# Fitting a minibinder to a mycobacterial Clp R domain

Let's begin with a phenylalanine. It sits near the N terminus of our target, a Clp R domain-containing protein from Mycobacterium, in a hydrophobic patch bordered by arginine and lysine. Facing it is a helical minibinder of 93 residues. Every structure and binding outcome we discuss is a computational prediction, and none comes from an assay.

Here is the target: MPVFETFDMAARAVVTQAHQEARNHGSDHIGTEHLLLGVLSDSSVAATLRSFAVTFDEKIRSRVEDSIGPAGEPQPGYLPFSRRAKLALKRTRMMSESGGLGSVRSTHVLAALMSDGQSAAAQTVLSLGVEPAVLRERALENSAGRQP

And here is the starting binder: NAIKELLDKLKELIENKDVTLESVQEALSSVDLTGVLSKNDSEFYKLAAVFAFDEILENGGYGDGNIKDDDEYQEFAKKVYDAFSSTFSQALQ

Predicted complex (target, then binder):
Amino acid sequence: MPVFETFDMAARAVVTQAHQEARNHGSDHIGTEHLLLGVLSDSSVAATLRSFAVTFDEKIRSRVEDSIGPAGEPQPGYLPFSRRAKLALKRTRMMSESGGLGSVRSTHVLAALMSDGQSAAAQTVLSLGVEPAVLRERALENSAGRQP
Amino acid sequence: NAIKELLDKLKELIENKDVTLESVQEALSSVDLTGVLSKNDSEFYKLAAVFAFDEILENGGYGDGNIKDDDEYQEFAKKVYDAFSSTFSQALQ
């Protein structure tokens, strides 16, 4: 089964935004750091991140850009997914199914990124003083649609 | 439902390990996506194709069997991405 078949519209937007983030930063791949930047624009993820700190999304972007450089002129063309990014995206289906959902949501993408402690995405969150496992569980709670 | 038809054809190529530039171009030419493809769908499906081809290479599943190194893979992947991009751009006009 194609990994993206069950992505809802918000999760699809996360993936396309991650691609744009990789192009904006002149990268030769779409990595977990770009998927992390991609989820920042999603309203459900924004709510999840704000439960830890009002400026957490800004801190995440700043820390990622410290590592990969600031945004510049977008680079056109083909960008492959990194191995860790592919593994994270594959993980999302299992997470949605474990929560009893028929589709992958944007917060499942966030949770999947936090499930690989060695990924750039998880290390960014850890460097800001938040345990990836704690963020993962918060994101999964919000994926269930029981937020309010 | 032309998007579903295209996805079914691509899935069949993958399952039969018959993914070549020619077979992908043939699948793309076999459907009319005019009026059924949004801009967001276009970008998403191009990325889905890239992901699928990385998976095919990992499993040794594409049809010509002659891709011998990373440079040949990157050139193949670029041509496939360009074929999707060209077809989807025409459909969005």

Our phenylalanine is target F4, and the binder's third helix meets it with F44, A48 and F51. On the same helix, D41 forms a salt bridge with target R12, and E55 forms one with target K90. Each trial makes a change to the best design so far, which we call the current lead.

## N40T

The N40T variant is predicted to preserve affinity. Binder N40, on helix 3, only grazes target T16, and the threonine that replaces it makes no lasting contact. There seems to be little to lose here in this pose, and the starting design remains the current lead.

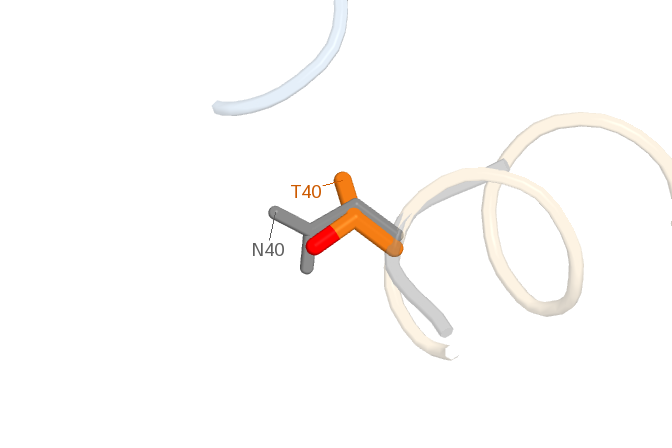
The binder's N40T change, with the old side chain gray and the new one orange; target residues are blue in close-ups, but none is near enough to appear here. Dashes in these pictures mark polar contacts in a single prediction; the description keeps to bonds found in a majority of the models.

## F84M/Q90K

If you make F84M/Q90K in this binder, predicted binding goes up. Both positions lie on helix 4, and neither has a steady contact with the target before or after, so the contacts don't explain the gain. A flexible methionine might settle better within the binder, and lysine adds a positive charge, but we can't separate their effects. We carry both forward.

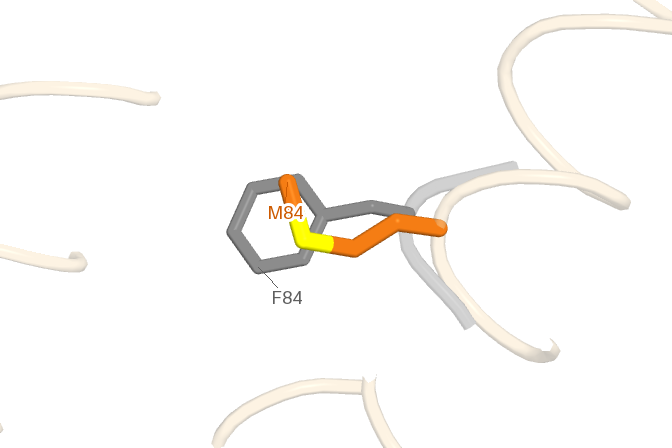
The binder's F84M change, with no target residue near enough to be drawn.

## T87L

Following T87L, modelled binding to the target is reduced. This is helix 4 again, and neither threonine nor leucine engages the target. Elsewhere, binder L10 loses its packing against target M1. The larger side chain may nudge the binder's helices, though the contacts offer no direct explanation. We keep T87.

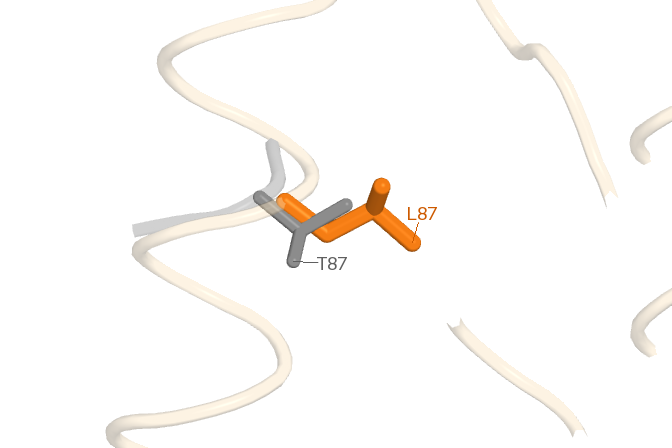
The binder's T87L change, with no target residue within drawing range.

## A48L

We build A48L from the current lead, and it is predicted to be the weaker binder. Binder A48 sits on helix 3, right against target F4. Leucine still touches that ring but finds no new partner, and binder L10 again lets go of target M1. A reasonable inference is that alanine already fills the available space, so it stays.

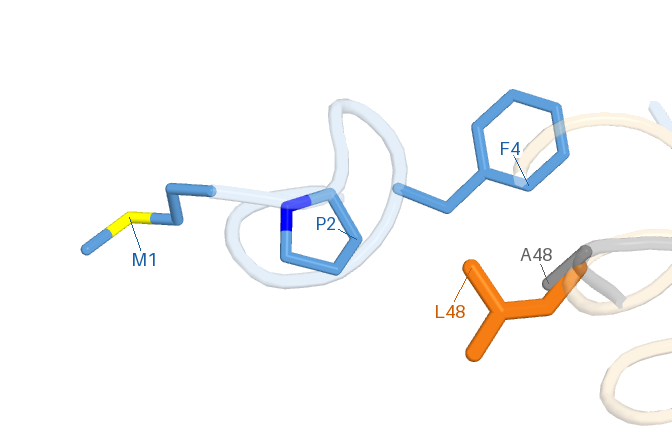
The binder's A48L change beside target M1, P2 and F4.

## E58D

So, E58D versus the current lead: they are expected to bind about the same. Binder E58, on helix 3, forms a salt bridge with target K86. Aspartate keeps the charge but is a methylene shorter, and it only brushes the lysine. That bridge apparently contributes little by itself, as is common for charge pairs exposed to water. We stay with E58.

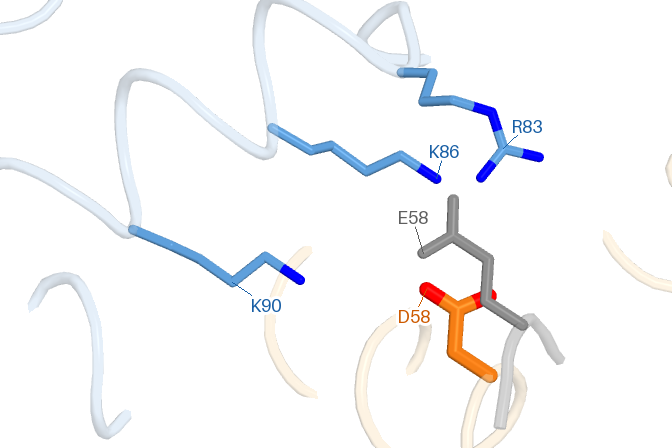
The binder's E58D change with target R83, K86 and K90.

## A49V

The A49V variant comes out of the calculation as affinity-enhancing. On helix 3, binder A49 scarcely reaches target M1, whereas valine packs against it. The extra methyl groups plausibly give the methionine a better hydrophobic surface to rest on.

Notice that binder L10 loses target M1 here too, so that loss alone is a poor explanation for the earlier setbacks. V49 joins the current lead.

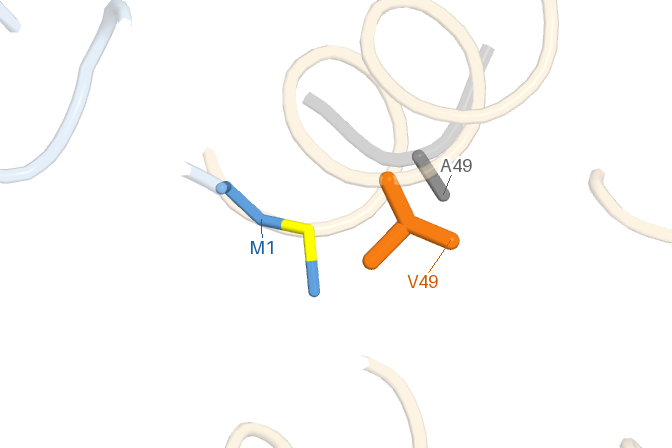
The binder's A49V change next to target M1.

## A48L, with V49 in place

If you make A48L now, with valine next door, computed binding drops sharply. In the current lead, binder A48 touches target M1 and F4, while leucine keeps only F4. The disturbance also spreads along the helix. Binder V49 leaves target M1, binder E43 leaves target T16, and binder Y45 loses its hydrogen bond to target R12.

It looks as though extra bulk at this close approach props the helix away from its other partners. We keep the alanine.

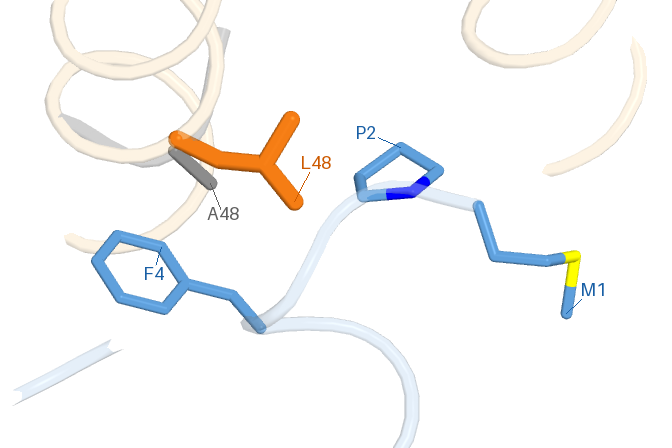
The binder's A48L change, shown with target M1, P2 and F4.

## A48E

Following A48E, predicted binding is greatly reduced. Like leucine, glutamate touches target F4 and gives up alanine's contact with target M1. Binder V49 also loses that methionine, and binder Q74 loses a hydrogen bond to target Y78.

Placing a carboxylate in a hydrophobic patch is probably costly. But a nonpolar replacement fares badly as well, so size is the simplest explanation covering both. A48 stays.

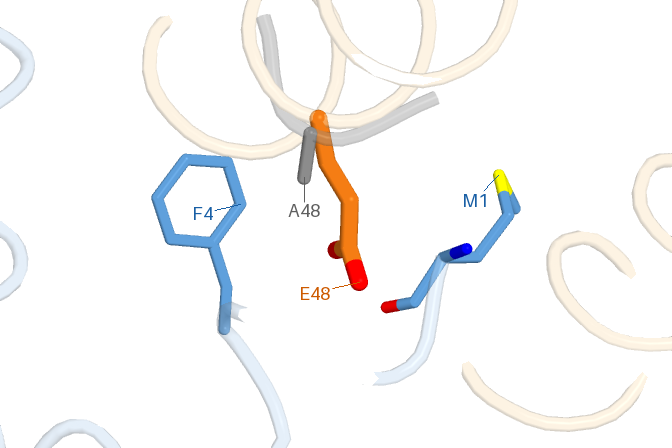
The binder's A48E change beside target M1 and F4.

## D54Y

Built from the current lead, D54Y is modelled as the weaker binder. Binder D54, on helix 3, packs against target K86 and forms a salt bridge with it. Tyrosine keeps the packing but has no charge to offer.

Other contacts rearrange. Binder E58 loses its bridge to that lysine, and binder L47 comes away from target V15 and T16. In exchange, binder D70 pairs with target K86, and binder E55 packs against target V3 and hydrogen-bonds to its backbone. Those gains apparently fall short, suggesting that a compact acid suits this spot better than a large ring. We retain D54.

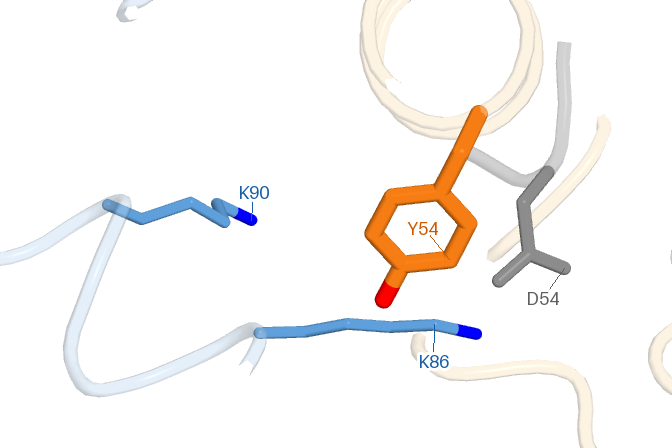
The binder's D54Y change with target K86 and K90.

## F44D/V50F

So, F44D/V50F versus the current lead: the variant is predicted to bind far more weakly. Beforehand, binder F44 lies against target F4, R12 and T16, and binder V50, also on helix 3, rests on target Y78. Afterward, the binder can't be placed reliably on the target, so we have no new contacts to read.

Trading an aromatic ring for a small acid could strip out important packing, and phenylalanine at position 50 could crowd the target's tyrosine. Either or both may be responsible, and neither goes forward.

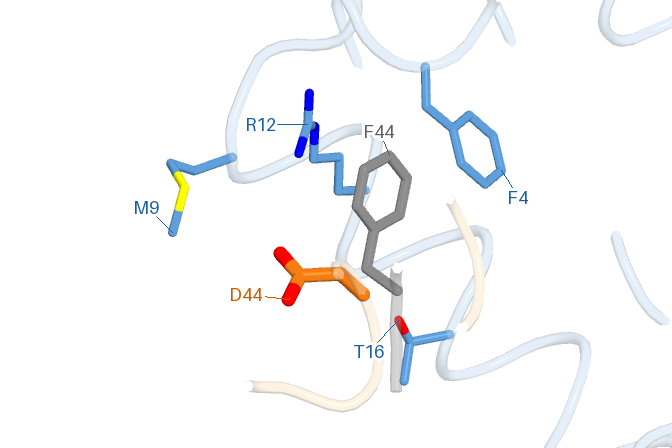
The binder's F44D change among target F4, M9, R12 and T16.

## E43H

The E43H variant is computed to be affinity-preserving. Binder E43, on helix 3, packs against target T16. Histidine keeps that contact, extends to target H19 and Q20, and hydrogen-bonds to H19. Why might that bring no benefit? Polar groups give up water to meet each other, and the exchange may roughly break even. The current lead keeps E43.

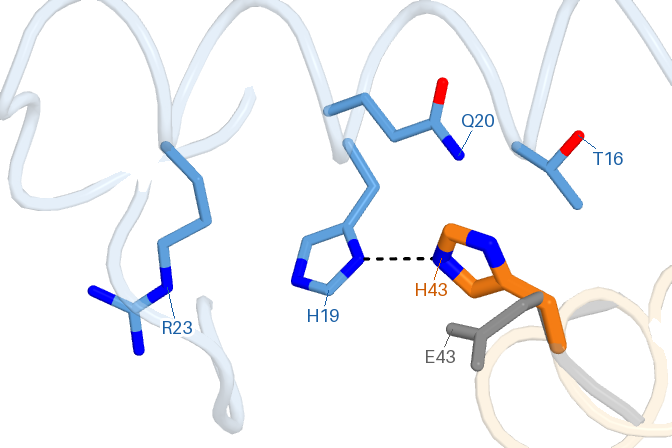
The binder's E43H change with target T16, H19, Q20 and R23.

## K11R

If you make K11R, predicted binding stays about where it is. We are now on helix 1, where binder K11 makes only glancing contact with target M1 and E5. Arginine forms a salt bridge with that glutamate, but a charge pair at the margin of the interface seems to be worth little. We leave K11 in place.

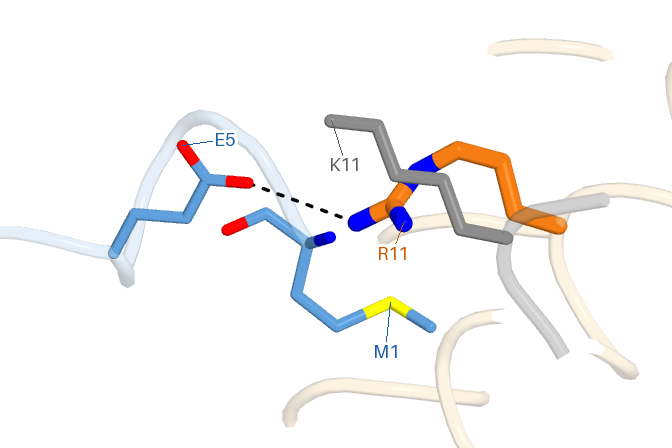
The binder's K11R change near target M1 and E5.

## E55D

Following E55D, modelled binding is greatly enhanced. Binder E55, on helix 3, both packs against target K90 and forms a salt bridge with it. The shorter aspartate keeps just the bridge, and the binder shifts on the target.

Binder Q25 now hydrogen-bonds to the backbone of target Y78, and binder L28 packs against the same tyrosine, bringing helix 2 to bear on that loop. Binder N40 gains a hydrogen bond to target T16. Meanwhile, binder Y45 loses its hydrogen bond to target R12, binder L47 leaves target V15, and binder V49 leaves target M1.

Perhaps holding the lysine on a shorter tether favors a better overall seating, so that the benefit arises far from the change. D55 enters the current lead.

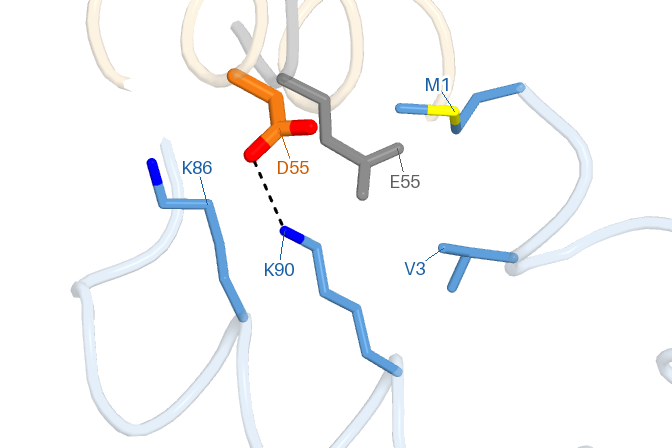
The binder's E55D change with target M1, V3, K86 and K90.

## F44M/F51M

We build F44M/F51M from this new lead, and it is expected to be the weaker binder. At binder position 44, methionine keeps the contacts with target F4, R12 and V15, and adds T16. At position 51, it holds on to target F4, F81 and K86 but loses M1, V3, L89 and K90.

Nearby, binder Y45 and A48 pick up target M1, binder L47 loses target T16, and binder D55 switches its bridge from target K90 to K86. The contacts hint that the broad ring at position 51 is missed, although a paired change can't establish that. Both phenylalanines stay.

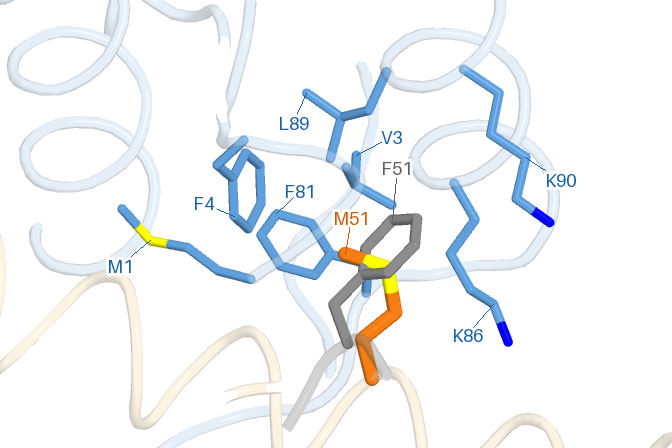
The binder's F51M change among target M1, V3, F4, F81, K86, L89 and K90.

## V50I

So, V50I versus the current lead: the prediction is that they bind about equally. Binder V50 rests against target Y78 and P80. Isoleucine keeps the proline and loses the tyrosine, while binder L47 gains contact with target F81. This looks like an even trade between similar branched side chains, and we keep V50.

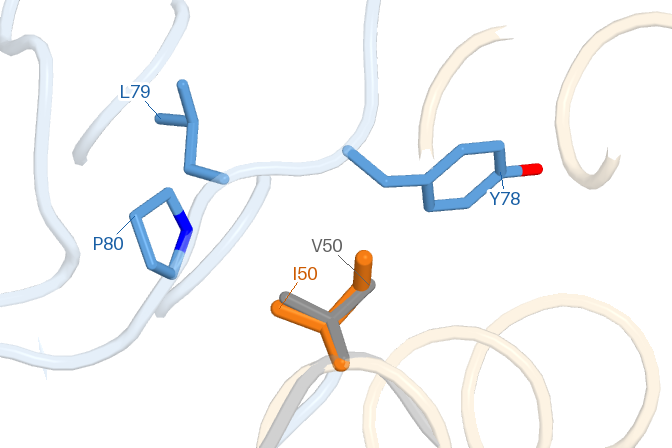
The binder's V50I change beside target Y78, L79 and P80.

## A49V/E55D/F84M/Q90K

The best design overall combines A49V/E55D/F84M/Q90K. It is predicted to bind far better than the starting design, and its interface is modelled with confidence.

Here is its sequence: NAIKELLDKLKELIENKDVTLESVQEALSSVDLTGVLSKNDSEFYKLAVVFAFDDILENGGYGDGNIKDDDEYQEFAKKVYDAMSSTFSKALQ

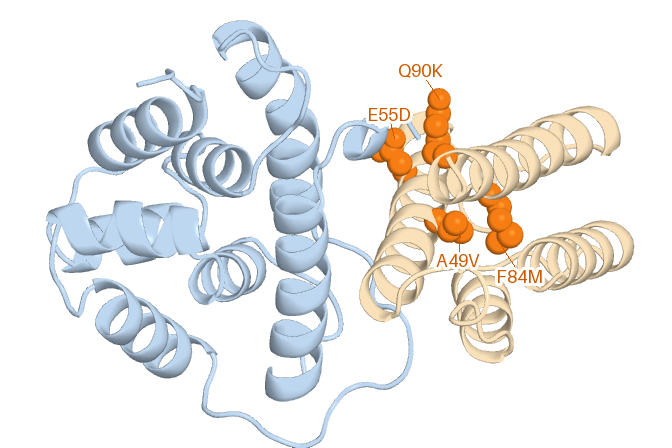
The whole final complex, with the target pale blue, the binder pale orange and the side chains that differ from the start as orange spheres.

What does this target want from a binder? The predictions favor a helix that surrounds target F4 with aromatic rings at binder positions 44 and 51 and a small alanine at 48. Alongside, hydrophobic side chains at binder positions 47 and 50, helped by L21 and L28, cover the target loop bearing Y78 and P80. Valine and isoleucine serve about equally at 50. Valine is favored at 49 when introduced, though its contact with target M1 doesn't survive the shift in pose. F84M/Q90K helps as a pair for unclear reasons, with binder K90 resting against target E5 in the final complex.

Around that center, the predictions favor acids facing the target's basic residues: binder D41 for target R12, binder D54 and E58 for target K86, and binder D55 for target K90. Length matters at 55, where aspartate is strongly preferred to glutamate, and hardly at all at 58. Extra polar contacts from binder positions 11 and 43 bring no clear gain.

The predictions argue against enlarging binder A48, replacing D54 with tyrosine or putting leucine at 87, and against both paired changes that remove interface phenylalanines. They favor a close, aromatic fit around target F4, with acids of suitable reach at its edges.